# An antibody Fv against a nuclear transport factor 2 family protein

A site that mixes exposed charges with nonpolar side chains poses a double problem: a binder must bury the hydrophobic surface while compensating the polar groups that it strips of water. The target here, a nuclear transport factor 2 family protein from Actinomycetes, presented such a site. All structures and binding effects described below were computed, and none was measured.

Target sequence: MPAAGVRRVADQYVTLMRAGRLDALDALMAPDVVRVAPLETGGDPVERRGTAQIVANADRLLADVEINAVDVDPPLLDDDRFAVRFRFDQTHTPTGARSSTTKLSLYTVTDGLISREEVFYYDAPQAVST

Starting Fv: VH: QVQLQESGPGLVKPSETLSLTCTVSGFSLNSNELHWVRQAPGKGLEWLGVISYEGDTLYNTPFTSRLTISVDTSKNQFSLKLSSVTAADTAVYYCARQRWGGTLHWGQGTLVTVSS VL: EIVLTQSPDFQSVTPKEKVTITCRASQSVSFGLHWYQQKPDQSPKLLIKHASTLHSGIPSRFSGSGSGTDFTLTINSLEAEDAATYYCQQSRTDSRTFGQGTKLEIK

A model of the two together, with the target as the first chain:
Amino acid sequence: MPAAGVRRVADQYVTLMRAGRLDALDALMAPDVVRVAPLETGGDPVERRGTAQIVANADRLLADVEINAVDVDPPLLDDDRFAVRFRFDQTHTPTGARSSTTKLSLYTVTDGLISREEVFYYDAPQAVST
Amino acid sequence: QVQLQESGPGLVKPSETLSLTCTVSGFSLNSNELHWVRQAPGKGLEWLGVISYEGDTLYNTPFTSRLTISVDTSKNQFSLKLSSVTAADTAVYYCARQRWGGTLHWGQGTLVTVSS
Amino acid sequence: EIVLTQSPDFQSVTPKEKVTITCRASQSVSFGLHWYQQKPDQSPKLLIKHASTLHSGIPSRFSGSGSGTDFTLTINSLEAEDAATYYCQQSRTDSRTFGQGTKLEIK
Repeated sequence: MPAAGVRRVADQYVTLMRAGRLDALDALMAPDVVRVAPLETGGDPVERRGTAQIVANADRLLADVEINAVDVDPPLLDDDRFAVRFRFDQTHTPTGARSSTTKLSLYTVTDGLISREEVFYYDAPQAVST
Repeated sequence: QVQLQESGPGLVKPSETLSLTCTVSGFSLNSNELHWVRQAPGKGLEWLGVISYEGDTLYNTPFTSRLTISVDTSKNQFSLKLSSVTAADTAVYYCARQRWGGTLHWGQGTLVTVSS
Repeated sequence: EIVLTQSPDFQSVTPKEKVTITCRASQSVSFGLHWYQQKPDQSPKLLIKHASTLHSGIPSRFSGSGSGTDFTLTINSLEAEDAATYYCQQSRTDSRTFGQGTKLEIK
């Protein structure tokens, strides 16, 4: 059984992600939210804290990438958590190289807000490679 | 390279319909929104509305009765029609694209003068 | 329906001065606030996205700060080519709104 409010948060989050409304996501996030991801480029930290750091990282990752399409699966809910699979069809703008990236994210909800995201890539991310 | 080009008549008579086209090249229209923004001479930027590739629209409230934004995906073209124009509708009209997760990328704009 | 109010409306400035422009939102836009520069007869040009991220190719003398309702664009050591009108813009909602603009002129 999902905890109270988890379905609402999960459904709203998926809606915003399908629309690419990254600057509206913080309404669903705790101020001290933590995002844990593998190294997405060499030398980067695996953990980011707070919505400002998460947005700055998204801007950095998208700087050289055009997203051609995004698939966002319906959320899978369990207790105080939900999981979402994403698939990005993307083009590296400097080289024109097109690729697909699939990730699974696990979200923890605390007091009606996302407090944690844990990211699992199907393959090592190659967003800025030639 | 992504290119946005506004086109249409530079002069429109009062009470007629202003009609503009924005031609888009260099990218797929999927996962993109196209916005129309105008700027009267010496004035600020005024957002008119947005259309998705699928044709879903949202208009700025003062324009809901006069404004139609549409898309022709076979031609990669977006259109703006503003009916019943007056001199107050004289402006530079911009189309601007927003990709998934991005900000506005602007065309060069086209001046439309409403005059007798 | 979010209103953005910029201050000042106009400022006459001397080269090398530090210039600060503010933008206040009528309700929180969090970090969904962007800054544009517009020179006469040109399209707006993105300077700062998401309150504080400098857009590629923009000189480092430009910076942005703030979140929620109060935002600041700063130009450290103004150059002559920075004479322009500056707009803030919010993207928090599906509709977009712009500030009324701040015009900077060189003395």

Binder residues carry the prefix H: (heavy) or L: (light), target residues carry none, and numbering is sequential along each chain.

## CDR-H3 and the hydrophobic patch

The first candidate was H:W100F+L:D94E. The tryptophan lay against M17, G20, L22, I67, V70 and F88 and hydrogen-bonded to the M17 backbone, while L:D94 formed a salt bridge with R21. Relative to the starting design, the candidate was predicted to bind far worse. Phenylalanine kept the packing without the hydrogen bond, and glutamate only grazed R21, so either polar loss could have been responsible.

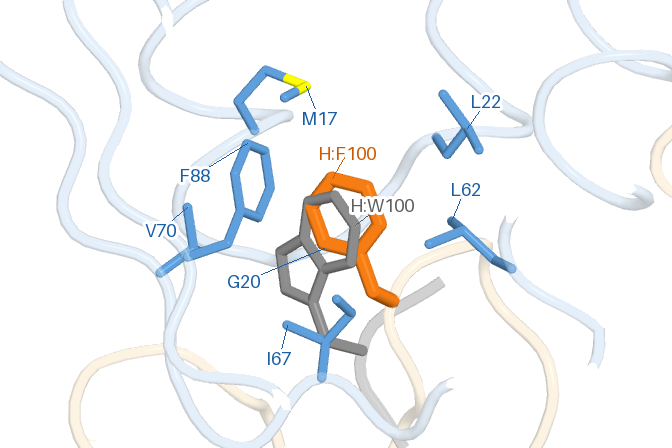
H:W100F beside M17, L22, I67 and F88, with the old side chain gray, the new one orange and target residues blue. Here and below, any dashes link polar atoms that lie close in one sampled model; the text follows the consensus of the predictions, so the two can differ.

H:R97P+H:W100M replaced the same tryptophan along with an arginine that paired with E66. Checked in silico, it looked like a severe downgrade. No reliable pose emerged, although proline cannot form that salt bridge and might have distorted the loop.

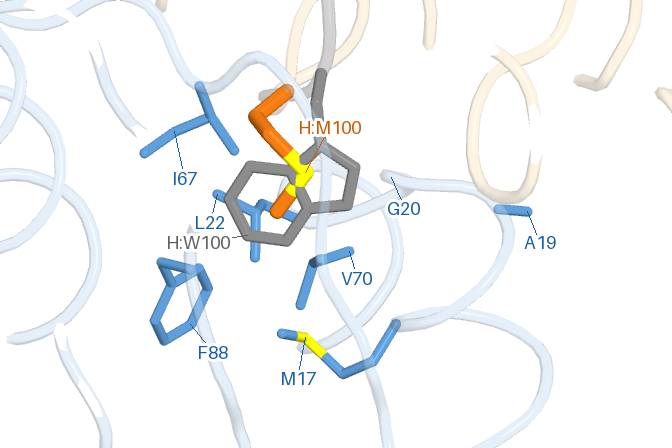
H:W100M near M17, L22, I67, V70 and F88.

H:W100L+L:S91N combined an aliphatic residue at the patch with replacement of a serine that hydrogen-bonded to D23. The prediction classed it as strongly affinity-lowering. Its placement on the target was uncertain, leaving no contacts to explain the result.

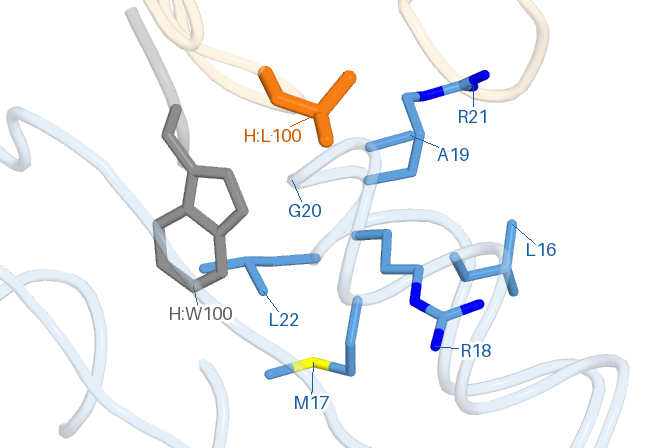
H:W100L laid onto the earlier design's pose, beside target residues L16 to L22.

H:W100F+L:F31Y changed the tryptophan and a CDR-L1 ring that rested against D23, D26, T51 and V55. In silico, affinity fell steeply. H:F100 again lacked the M17 hydrogen bond, L:Y31 touched only A52 and V55, and H:R99 lost its packing against E66. The added hydroxyl may have displaced the CDR-L1 ring, but its effect was not isolated.

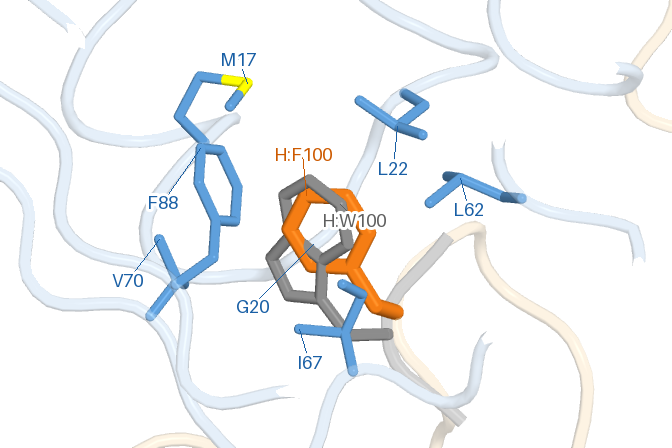
H:W100F among M17, L22, L62, I67, V70 and F88.

## The acidic residues and their partners

H:R99F+L:K49Y removed an arginine salt-bridged to E66 and a framework lysine lying against D59. These substitutions reduced predicted affinity, so the starting design remained the current lead. Each ring kept contact with the original partner, and L:Y49 added a hydrogen bond to the D59 backbone. This probably did not repay the loss of the salt bridge and of positive charge beside an acidic surface.

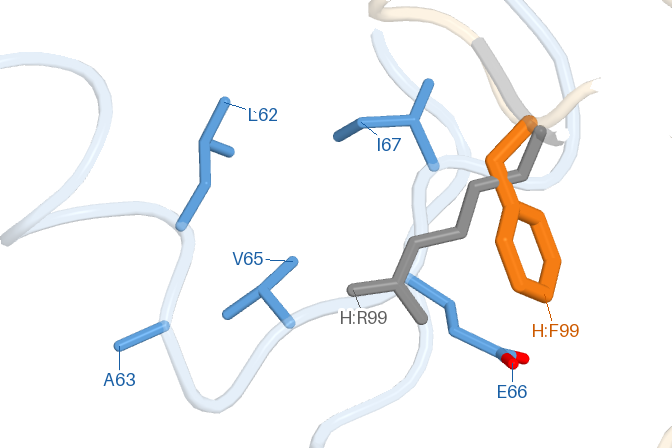
H:R99F beside E66 and its neighbours V65 and I67.

H:L58F+L:T53S altered a CDR-H2 leucine with no persistent target contact and a threonine that hydrogen-bonded to D59. Relative to the current lead, it was predicted to bind better, and both mutations were carried forward. L:S53 kept the bond and also settled against D59, while H:F58 still lacked a lasting contact. Elsewhere, H:S31 bonded to the V70 backbone and L:F31 reached A52, though H:R99 lost its packing with E66. The smaller serine may have allowed a closer approach, but an indirect contribution from H:F58 was also possible.

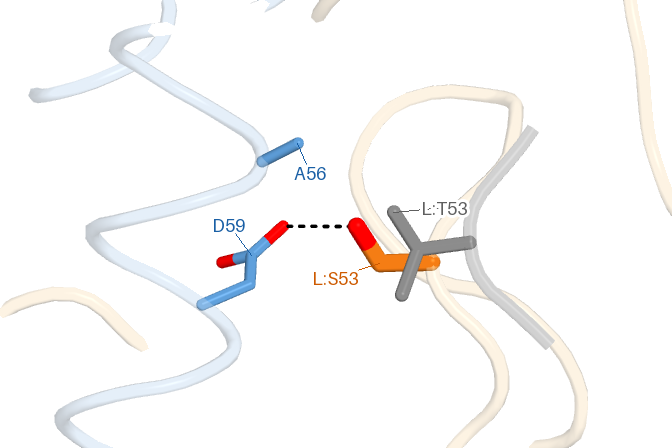
L:T53S beside A56 and D59.

L:S53R+L:R92L replaced that serine at D59, together with an arginine that paired with D26, touched A24 and bonded through its backbone to R21. Checked in silico, it looked like an even trade and was not retained. L:R53 formed a salt bridge with D59 and touched A56, whereas L:L92 kept the R21 and A24 contacts but lost D26. The bridge gained may have offset the bridge lost.

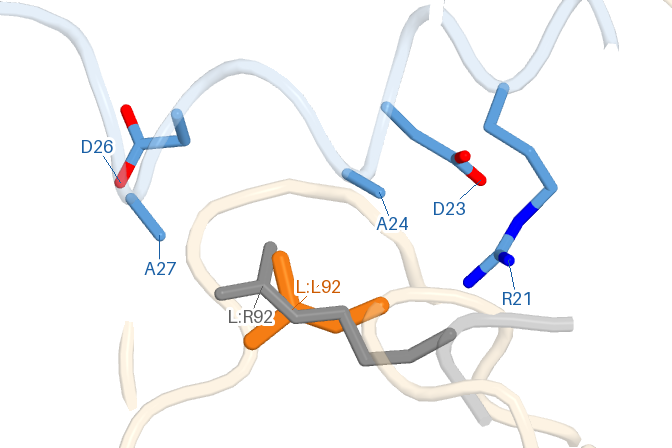
L:R92L near R21, A24 and D26.

## CDR-L3 and CDR-H3 around R21

H:W100F+L:R92Y exchanged the tryptophan on the hydrophobic patch and the arginine paired with D26. In silico, affinity fell, and the current lead stood. H:F100 kept the nonpolar contacts, and L:Y92 touched A24 while its backbone bonded to R21 and D23. CDR-H3 gained hydrogen bonds to the backbone of A19, G20 and N68, which apparently did not make up for the lost M17 bond and D26 salt bridge in this background.

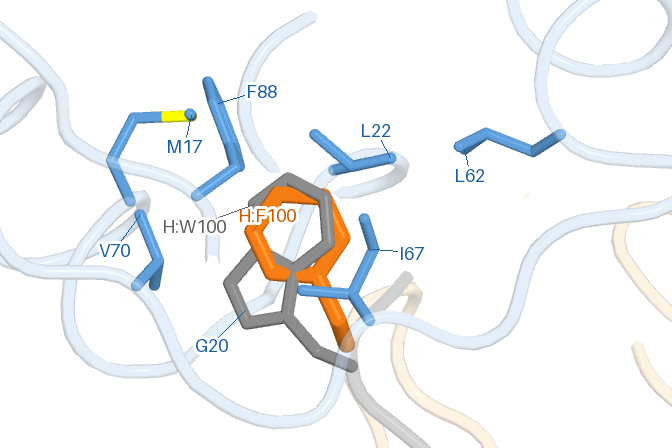
H:W100F facing M17, G20, L22, I67 and V70.

L:H55E+L:S91G changed a histidine without a stable target contact and a serine whose side chain bonded to D23 and whose backbone bonded to R21. These substitutions enhanced predicted affinity and entered the current lead. Glycine kept the backbone bond, L:H34 came against D23, L:S30 against D26 and L:H50 against L22, while H:W100 lost contact with L22. Removing the serine side chain may have let the light chain sit closer. L:E55 made no lasting contact, although it could have acted indirectly.

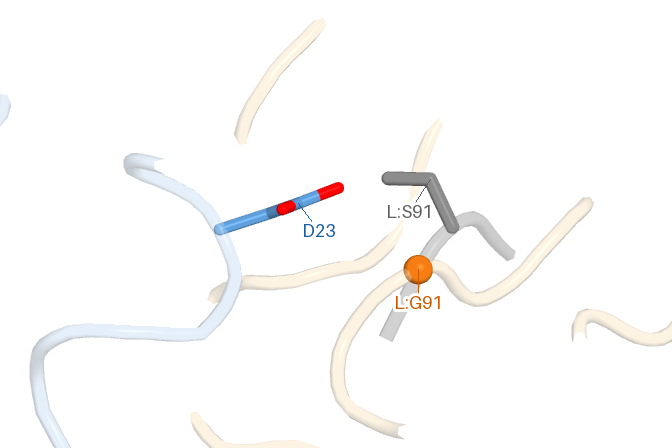
L:S91G beside D23.

L:R92I+L:R96F replaced two arginines: the first now touched A27 and paired with D26, and the second lay against the like-charged R21. Relative to the current lead, predicted binding was far worse. L:I92 touched A24 and bonded through its backbone to R21, but L:F96 found no steady partner, and both the D26 bridge and the bridge from H:R99 to E66 disappeared. Any relief of repulsion was probably outweighed by these losses.

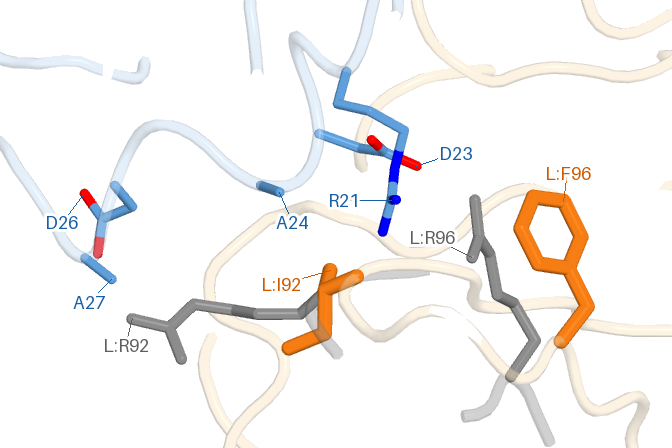
L:R92I+L:R96F around R21, D23, A24, D26 and A27.

H:W100F+L:R92Y was then tried again, this time with L:E55 and L:G91 present. Here the tryptophan bonded to the M17 backbone and touched L62 in place of L22, while the arginine engaged D26 and A27. Checked in silico, the pair looked like an upgrade, and it was carried forward. H:F100 covered the patch, including both L22 and L62, and L:Y92 lay across A24 and A27 with a backbone bond to R21. H:R97, H:Q98 and H:G101 gained hydrogen bonds to the backbone of I67, A19 and D23, respectively. Because the same pair had earlier been unfavourable, its benefit evidently depended on L:H55E+L:S91G, perhaps because glycine gave the loops room to settle.

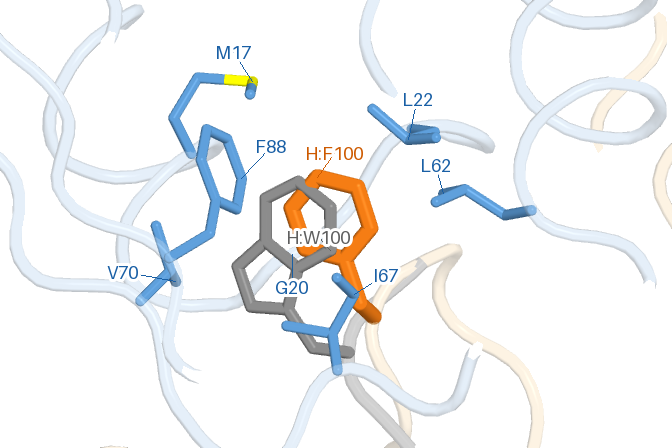
H:W100F with M17, L22, L62, I67, V70 and F88.

## The light-chain rim and the CDR-H3 backbone

H:G102I+L:G32R put side chains on two glycines, the first joined to G20 by a hydrogen bond between backbones and the second just brushing D23. The prediction classed this candidate as strongly affinity-lowering. L:R32 touched D23 and paired with D26, but H:I102 disengaged, the pose shifted and H:R97 lost its bond to I67. Added bulk probably disturbed the fit more than the new salt bridges, including H:E33 to R21 and L:R96 to D23, could compensate.

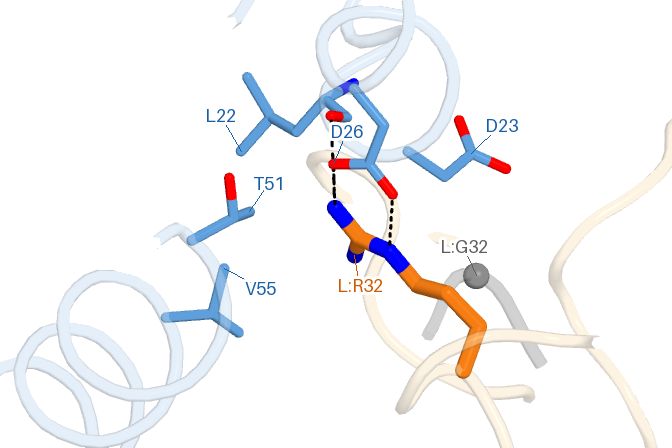
L:G32R near D23, D26, T51 and V55.

L:S30D+L:S56G replaced serines that hydrogen-bonded to D26 and to the A63 backbone, respectively. In silico, affinity dropped sharply. The complex could not be modelled with confidence, but aspartate would be expected to repel D26, and glycine lacks a hydroxyl to offer A63.

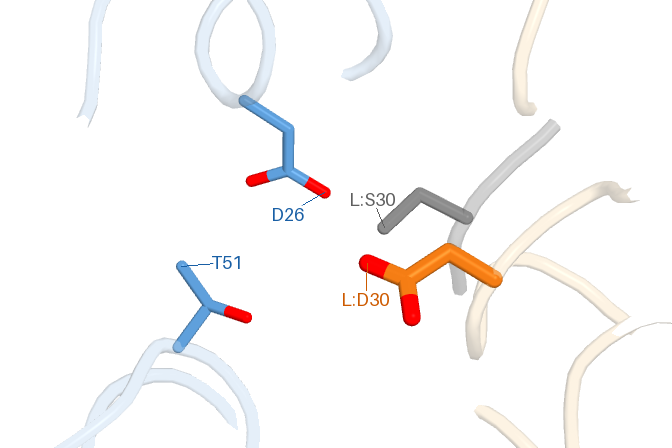
L:S30D beside D26 and T51.

L:S56L+L:G91Q changed the serine bonded to A63 and the glycine whose backbone bonded to R21. These substitutions greatly reduced predicted affinity. With no dependable pose, crowding near D23 by glutamine and loss of the serine hydroxyl remained only plausible explanations.

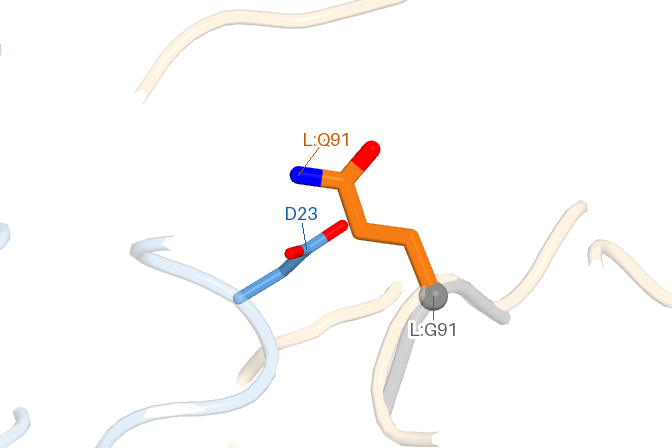
L:G91Q laid onto the earlier design's pose, beside D23.

## The interface as a whole

The best design overall was the eleventh candidate, which carried H:L58F+H:W100F+L:T53S+L:H55E+L:S91G+L:R92Y. It was predicted to bind far better than the starting Fv, and its interface was modelled with confidence.

Final Fv: VH: QVQLQESGPGLVKPSETLSLTCTVSGFSLNSNELHWVRQAPGKGLEWLGVISYEGDTFYNTPFTSRLTISVDTSKNQFSLKLSSVTAADTAVYYCARQRFGGTLHWGQGTLVTVSS VL: EIVLTQSPDFQSVTPKEKVTITCRASQSVSFGLHWYQQKPDQSPKLLIKHASSLESGIPSRFSGSGSGTDFTLTINSLEAEDAATYYCQQGYTDSRTFGQGTKLEIK

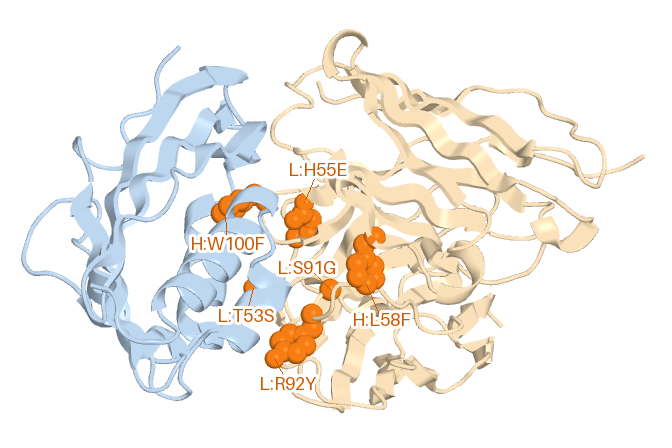
The final complex, with the target pale blue, the binder pale orange and side chains that differ from the start as orange spheres.

The predictions favoured an aromatic residue at H:100 covering M17, L22, L62, I67, V70 and F88, with the surrounding loop hydrogen-bonded to the target backbone. Phenylalanine surpassed tryptophan only alongside L:Y92, and only once L:E55 and L:G91 were present. Around this centre, the preferred design kept complementary charges, with H:R97 and H:R99 at E66 and L:D94 at R21. It placed small hydroxyl side chains at L:30, L:53 and L:56, facing D26, D59 and A63, and aromatic rings at L:31 and L:92 against helical surfaces.

The changes to avoid appeared to be bulk at the glycines H:102, L:32 and L:91, negative charge beside D26, and uncompensated loss of salt bridges. Even L:R96, despite its like-charged neighbour, was not replaced to advantage. Since every candidate carried two mutations, these predicted preferences apply most securely to combinations, and a pair rejected in one background may merit another test once its neighbours have changed.